User: The target is the bacterial 16S rRNA (guanine(966)-N(2))-methyltransferase RsmD.

Target sequence: MRVITGTARGRKLVTPEGLDTRPTTDMVKESIFSIIQFEIMGARVLDLFAGSGQLGIEALSRGAQSADFVDSDRRAITAVRQNLDSTGFADRARVYPMEAQTYLSGAAGRYDIAFLDPPYHHGLAAQALPEVAKRMESSGVIVCETQRDEELPEEVGGFRLYRTYRYGKIMLHVYRGREEEEA

Starting nanobody: QVQLQESGGGLVQPGSSLRLSCAASGFKSIGRRDHWVRQAPGKGPEWVSSIISSSGSTNYATSVKGRFSISRDNPSKTLYLQMNSLRPEDSAVYYCARLVELLIGGELIPVLYRGQGTQVTVSS

Here is the predicted structure of the unmutated complex.
Amino acid sequence: MRVITGTARGRKLVTPEGLDTRPTTDMVKESIFSIIQFEIMGARVLDLFAGSGQLGIEALSRGAQSADFVDSDRRAITAVRQNLDSTGFADRARVYPMEAQTYLSGAAGRYDIAFLDPPYHHGLAAQALPEVAKRMESSGVIVCETQRDEELPEEVGGFRLYRTYRYGKIMLHVYRGREEEEA
Amino acid sequence: QVQLQESGGGLVQPGSSLRLSCAASGFKSIGRRDHWVRQAPGKGPEWVSSIISSSGSTNYATSVKGRFSISRDNPSKTLYLQMNSLRPEDSAVYYCARLVELLIGGELIPVLYRGQGTQVTVSS
Repeated sequence: MRVITGTARGRKLVTPEGLDTRPTTDMVKESIFSIIQFEIMGARVLDLFAGSGQLGIEALSRGAQSADFVDSDRRAITAVRQNLDSTGFADRARVYPMEAQTYLSGAAGRYDIAFLDPPYHHGLAAQALPEVAKRMESSGVIVCETQRDEELPEEVGGFRLYRTYRYGKIMLHVYRGREEEEA
Repeated sequence: QVQLQESGGGLVQPGSSLRLSCAASGFKSIGRRDHWVRQAPGKGPEWVSSIISSSGSTNYATSVKGRFSISRDNPSKTLYLQMNSLRPEDSAVYYCARLVELLIGGELIPVLYRGQGTQVTVSS
């Protein structure tokens, strides 16, 4: 897999050793970044269930300010760190080798963009969404990748399902924040 | 009709300061965030700084952190970029931009507006 565009365009990314899960295809990745193209500039990014880190790294390449990478799999963390070094983004990234729920329970920051690409099955996306929403700027966007037969809530924590996109067996669920009214 | 108009650019020596302004008119909301972006000759656009409308949080590109400061004055509807310790590599056309969301058919659609730009040239 590779960085598609931006300052690290064309750089190859390693995948975690021994994982059977396919990485997000270049077509799906291009679609994600087209959908959120206006949110990337200067964004604080969360890559939850980071895997190779390809989504957070693509965001950094396209002008995101920073990215936090979270994964509990040691092989994924190794790949993320290697990819951050080879792309030159290590100084704009933080890497957290822990489970998503553990990270979210202690997180203090606010994000503009969050990527959720959990392992399929087990409802991990639906479990994480409420906690992710609490860590988002109200103007932020959450992108969640699932298999076709998973269902996600229409609303979560001030975020609403804006649109669902289908790419073969993969579904992208885009949640956007609502403008909060001040009393 | 919405408009963003930059001003305050010019020719200055290295080490100088400049303050860019961006006057916003015609917007029905303060939007989600405002940006400064610059473009040097023969290069693509480079993000410089952002300010989030709801929280006032600011972010900066690594190349300008510590030297540039973004701010917003809501009463005058003006976005600013204070640029200190200017370097030749800061020479570019500087644009302000505003990300808003429009409610169209019950859905929030992001739209990015950009001004015409102001030239900053740093040379001896």

All structures and binding changes here come from a computational model and are not measurements.

Numbering each chain sequentially, what does the binder swap E107L do?

Reply: Computed binding goes up, making this candidate the parent. In CDR3, Glu107 forms a salt bridge with target Arg163, whereas leucine lies against target Arg160, Tyr162 and Arg178, probably suiting the ring and the arginines' hydrocarbon stems. The pose shifts, and binder Leu108 gains a backbone hydrogen bond with target Gly177.

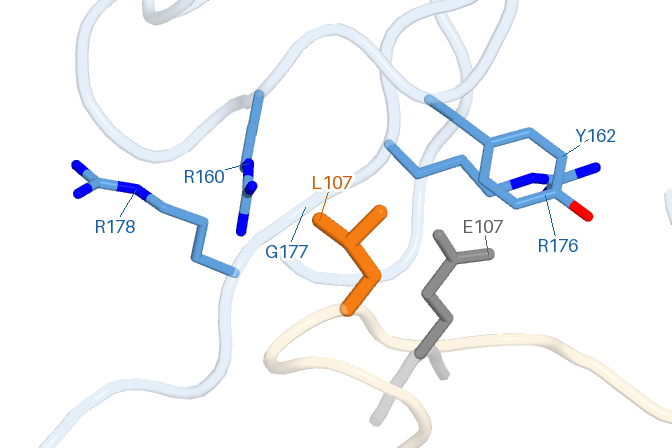
E107L near target Arg160, Tyr162 and Arg178, with the old side chain gray, the new one orange and target residues blue. Dashes in these pictures mark polar contacts in a single prediction; the text counts only contacts that most of the models share.

User: What about N59Q with L108S?

Reply: The pair is predicted to weaken binding greatly. In the parent, CDR2's Asn59 touches target Gln65, and CDR3's Leu108 rests on target Ser138, Gly177 and Arg178. The candidate has no reliable pose, so its new contacts are unknown.

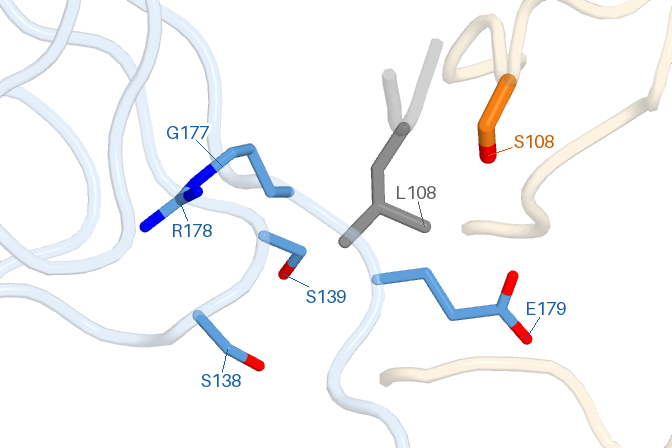
L108S overlaid on the parent's pose, near target Ser138, Gly177 and Arg178.

User: And L103V with L108A?

Reply: Computed binding drops sharply. Both CDR3 leucines shrink, including Leu103, which meets target Glu179 in the parent. Lost nonpolar surface is a plausible cause, but the binder cannot be placed with confidence.

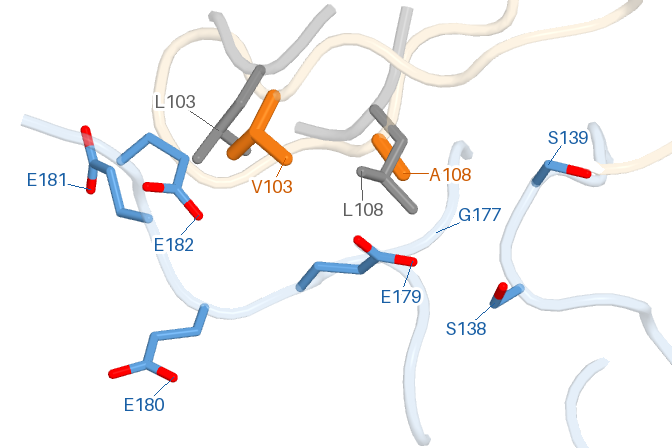
L103V and L108A near target Ser138, Gly177 and Glu179.

User: How do R32A and L99W fare?

Reply: They are expected to hurt badly. The parent's Arg32, in CDR1, hydrogen-bonds to target Ser138, while CDR3's Leu99 grazes target Phe38. Tryptophan may be too bulky, though no trustworthy pose exists to check this.

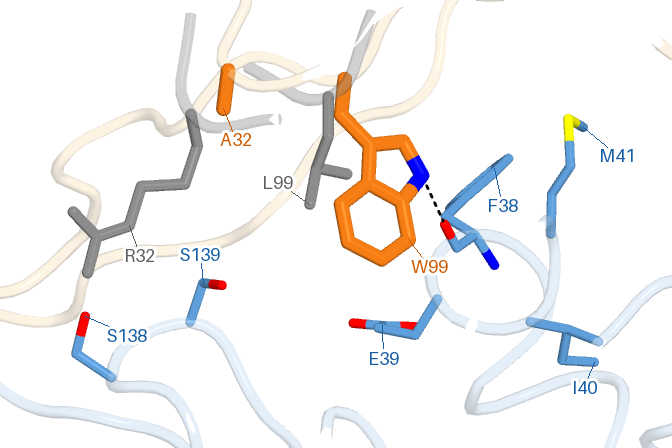
R32A and L99W near target Phe38, Ser138 and Ser139.

User: What does P110K do?

Reply: Computed binding falls steeply. CDR3's Pro110 sits against target Glu39, yet lysine, despite its complementary charge, leaves the pose uncertain. Proline's rigidity may help shape the loop.

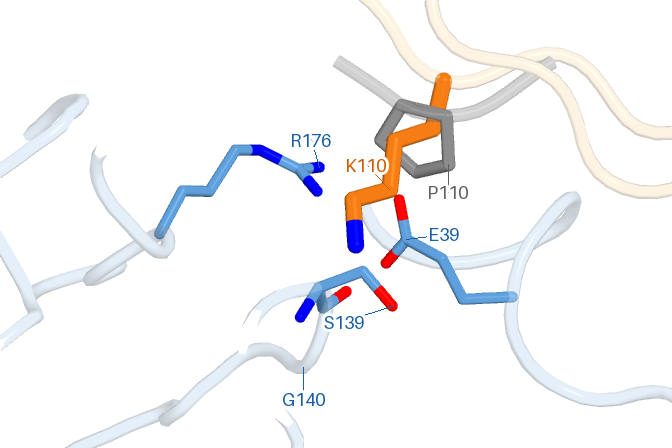
P110K overlaid on the parent's pose, near target Glu39 and Arg176.

User: What about I52Y with E101D?

Reply: This candidate is predicted to strengthen binding greatly and becomes the parent. In CDR2, Ile52 only brushes target Arg44. Tyrosine packs against it and hydrogen-bonds to target Arg44, Asp112 and the Gly42 backbone. CDR3's Asp101 retains glutamate's hydrogen bond to target Ser139. A ring with a polar tip looks like the main gain, although neither swap is tested alone.

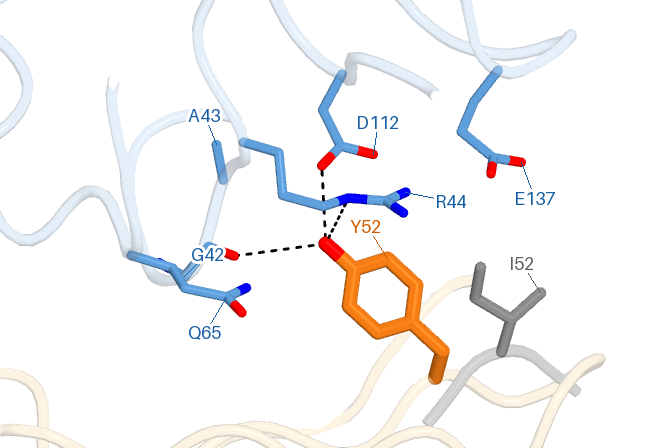
I52Y near target Gly42, Arg44 and Asp112.

User: And N59Y with G106D?

Reply: Together they are expected to help, and both carry forward. Binder Tyr59 loses asparagine's hydrogen bond to target Gln65 but still leans on that residue. CDR3's Asp106 keeps glycine's backbone bond with target Glu179 and adds salt bridges to target Arg160 and Arg178. Either swap could be responsible.

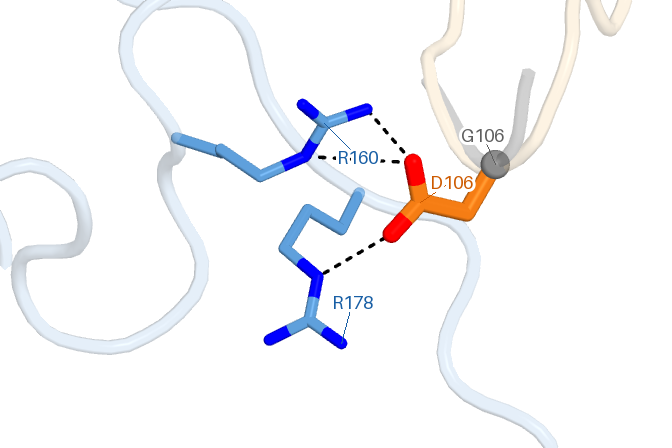
G106D near target Arg160 and Arg178.

User: What does S50A change?

Reply: Computed binding holds about level, so the parent stays. CDR2's Ser50 hardly reaches target Gly42, and alanine makes no lasting contact, suggesting the hydroxyl contributes little.

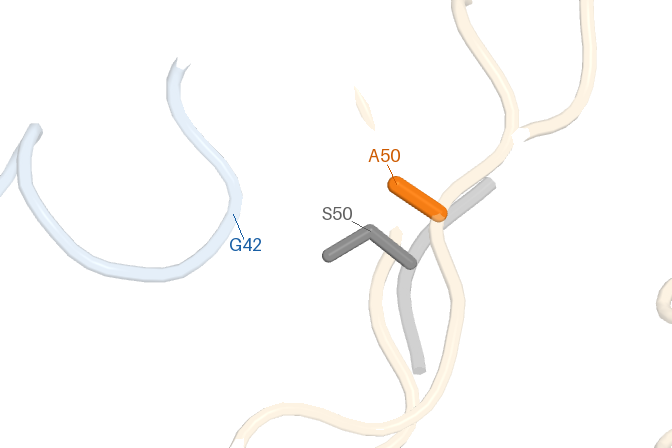
S50A near target Gly42.

User: How about Y59N with L107E?

Reply: Computed binding goes down. Binder Asn59 regains its hydrogen bond to target Gln65, but Glu107 trades leucine's packing on target Arg160, Tyr162, Arg176 and Arg178 for a glancing touch on Arg163, and the pose moves. As with the first candidate, this basic patch seems to reward packing over opposite charge.

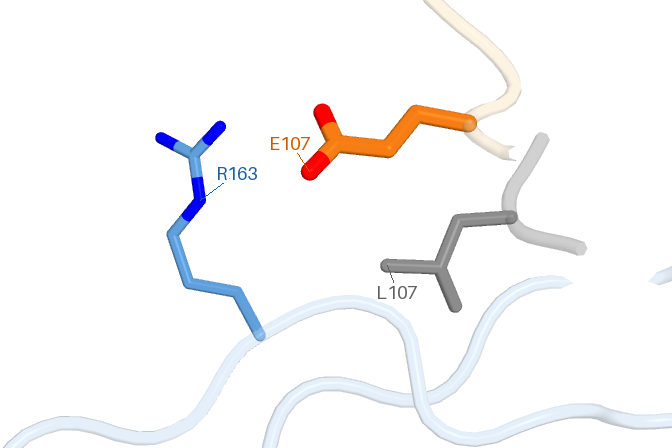
L107E near target Arg163, with the parent overlaid on the new pose.

User: And R32G with Y59N?

Reply: A large loss of binding is predicted. Glycine gives up binder Arg32's hydrogen bonds to target Ser139, while Asn59, like tyrosine, touches target Gln65. The pose shifts, and binder Leu107 loses target Arg178. This pair alone cannot show which swap costs more.

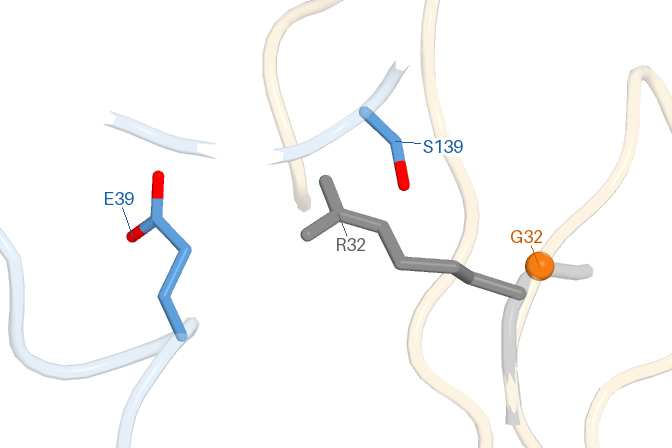
R32G near target Glu39 and Ser139.

User: What about R32G with D106G?

Reply: Computed binding rises, giving a new parent. The binder loses Arg32's bonds to target Ser139 and Asp106's salt bridges to target Arg160 and Arg178, though Gly106 keeps the backbone bond to target Glu179. Gains elsewhere may compensate: binder Arg33 packs against target Asp112, Tyr52 reaches target Glu137, and Tyr59 hydrogen-bonds to target Arg44. Since R32G is tolerated here, losing Tyr59 may explain the previous result.

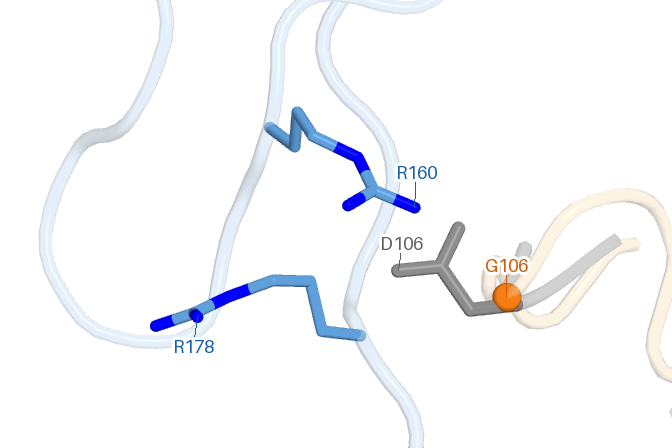
D106G near target Arg160 and Arg178.

User: How do G106T and L108V do?

Reply: They are expected to hurt. Both positions keep their backbone bonds, and threonine adds contact with target Glu181. However, valine lacks leucine's reach to target Ser138 and Arg178, and binder Gly105 loses its hydrogen bond to target Arg160. Side chains branched near the backbone may fit this loop poorly.

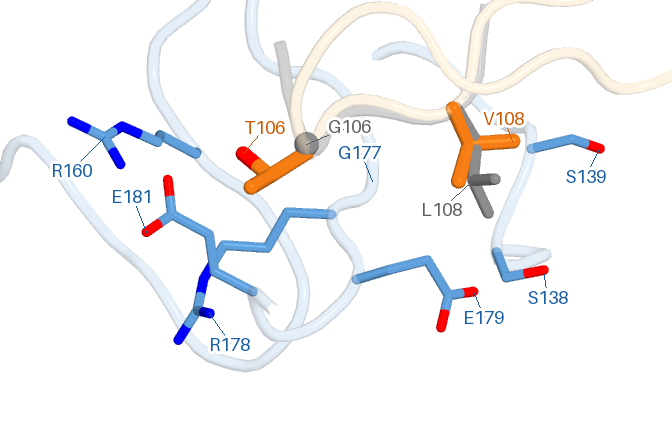
G106T and L108V near target Ser138, Arg160, Arg178 and Glu181.

User: And S50N with Y52L?

Reply: Computed binding goes far down. Binder Asn50, like serine, only skims target Gly42. Leu52 loses tyrosine's packing and its hydrogen bonds to target Arg44 and Asp112, and binder Tyr59 also leaves Arg44. Losing Tyr52 is the likelier cause, since leucine offers this charged patch no polar group.

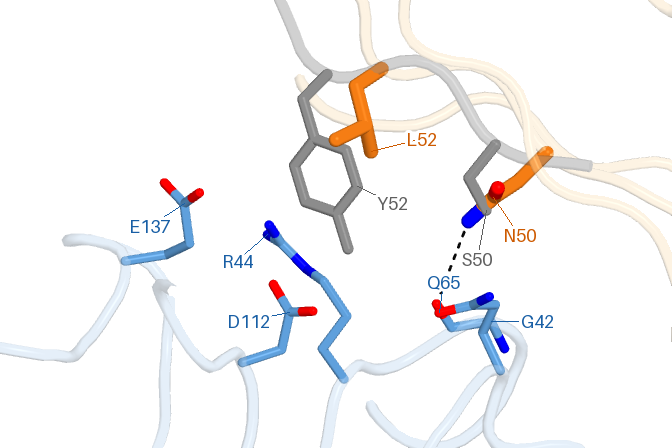
S50N and Y52L near target Gly42, Arg44 and Asp112.

User: What about L99I with P110L?

Reply: These swaps are predicted to weaken binding substantially. Binder Ile99 still only grazes target Phe38, and now Met41, while Leu110 keeps proline's contact with target Glu39 and adds Ser139. Nearby, binder Gly105 and Leu107 lose target Arg160 and Arg176 respectively. As with P110K, removing proline may unsettle CDR3.

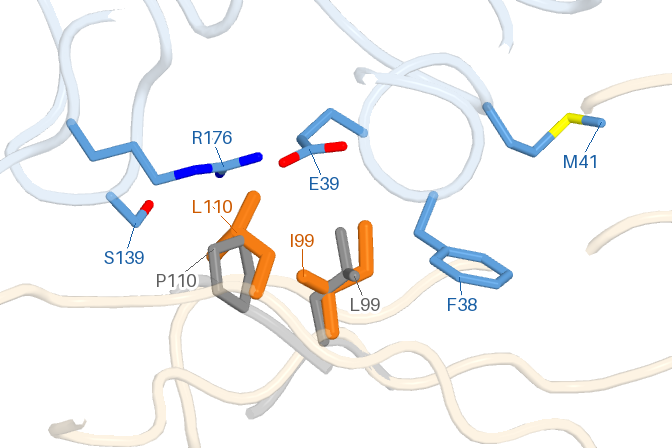
L99I and P110L near target Phe38, Glu39, Met41 and Ser139.

User: How about H35Y with S50H?

Reply: They are expected to hurt considerably. CDR1's His35 rests on target Gly42, whereas tyrosine just brushes target Met41. Binder His50 presses on Gly42 more than serine does, and binder Leu107 loses target Arg176. Two larger side chains may crowd this spot.

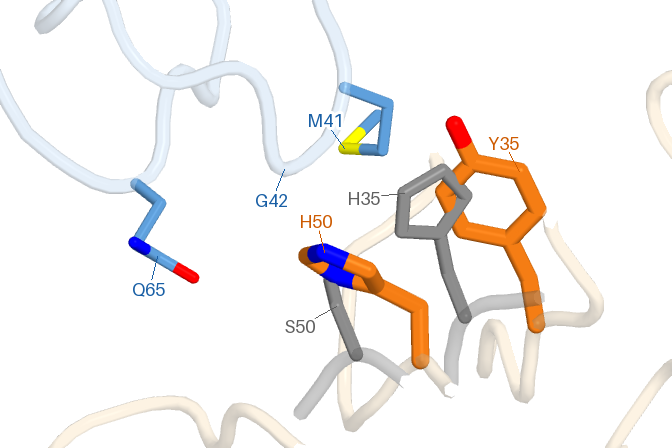
H35Y and S50H near target Met41, Gly42 and Gln65.

User: And L103F with G106R?

Reply: Computed binding declines sharply. Both positions keep their contacts with target Glu179, but binder Gly105 loses target Arg160, and binder Leu107 and Ile109 lose target Arg176. Another positive charge beside these arginines may displace the loop, though phenylalanine could also contribute.

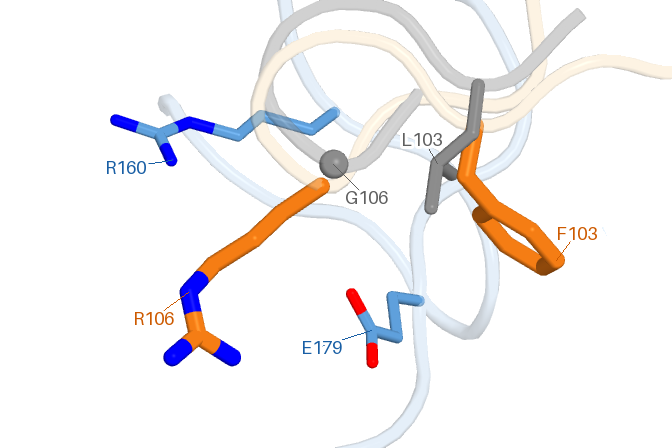
L103F and G106R near target Arg160 and Glu179.

User: Which candidate is best overall?

Reply: The one carrying R32G, I52Y, N59Y, E101D and E107L. It has a confidently modelled interface and is predicted to bind far better than the start.

Final sequence: QVQLQESGGGLVQPGSSLRLSCAASGFKSIGGRDHWVRQAPGKGPEWVSSIYSSSGSTYYATSVKGRFSISRDNPSKTLYLQMNSLRPEDSAVYYCARLVDLLIGGLLIPVLYRGQGTQVTVSS

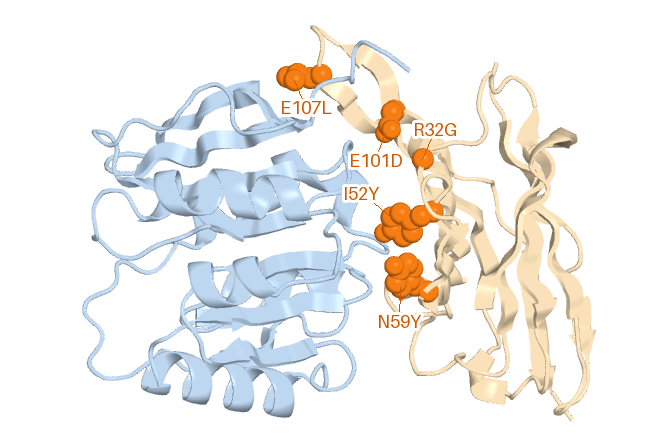
The final complex, with the target pale blue, the binder pale orange and side chains that differ from the start as orange spheres.

User: What does this target want from a binder?

Reply: The predictions favor nonpolar packing and backbone hydrogen bonds from CDR3. Binder Leu107 covers target Tyr162 and the surrounding arginines, Leu108 and Gly106 bond to the backbone of target Gly177 and Glu179, and Pro110 rests on target Glu39.

In CDR2, they favor tyrosines at 52 and 59, combining rings with hydrogen bonds around target Arg44. Binder Arg33 forms a salt bridge with target Asp112, and framework Val37 and Trp47 cover target Met41, though no swap tests these.

The predictions disfavor glutamate at binder position 107 and replacing Pro110. On the weaker evidence of paired swaps, they also disfavor shortening Leu108, removing either tyrosine, enlarging positions 35 and 50 together, and placing arginine at 106.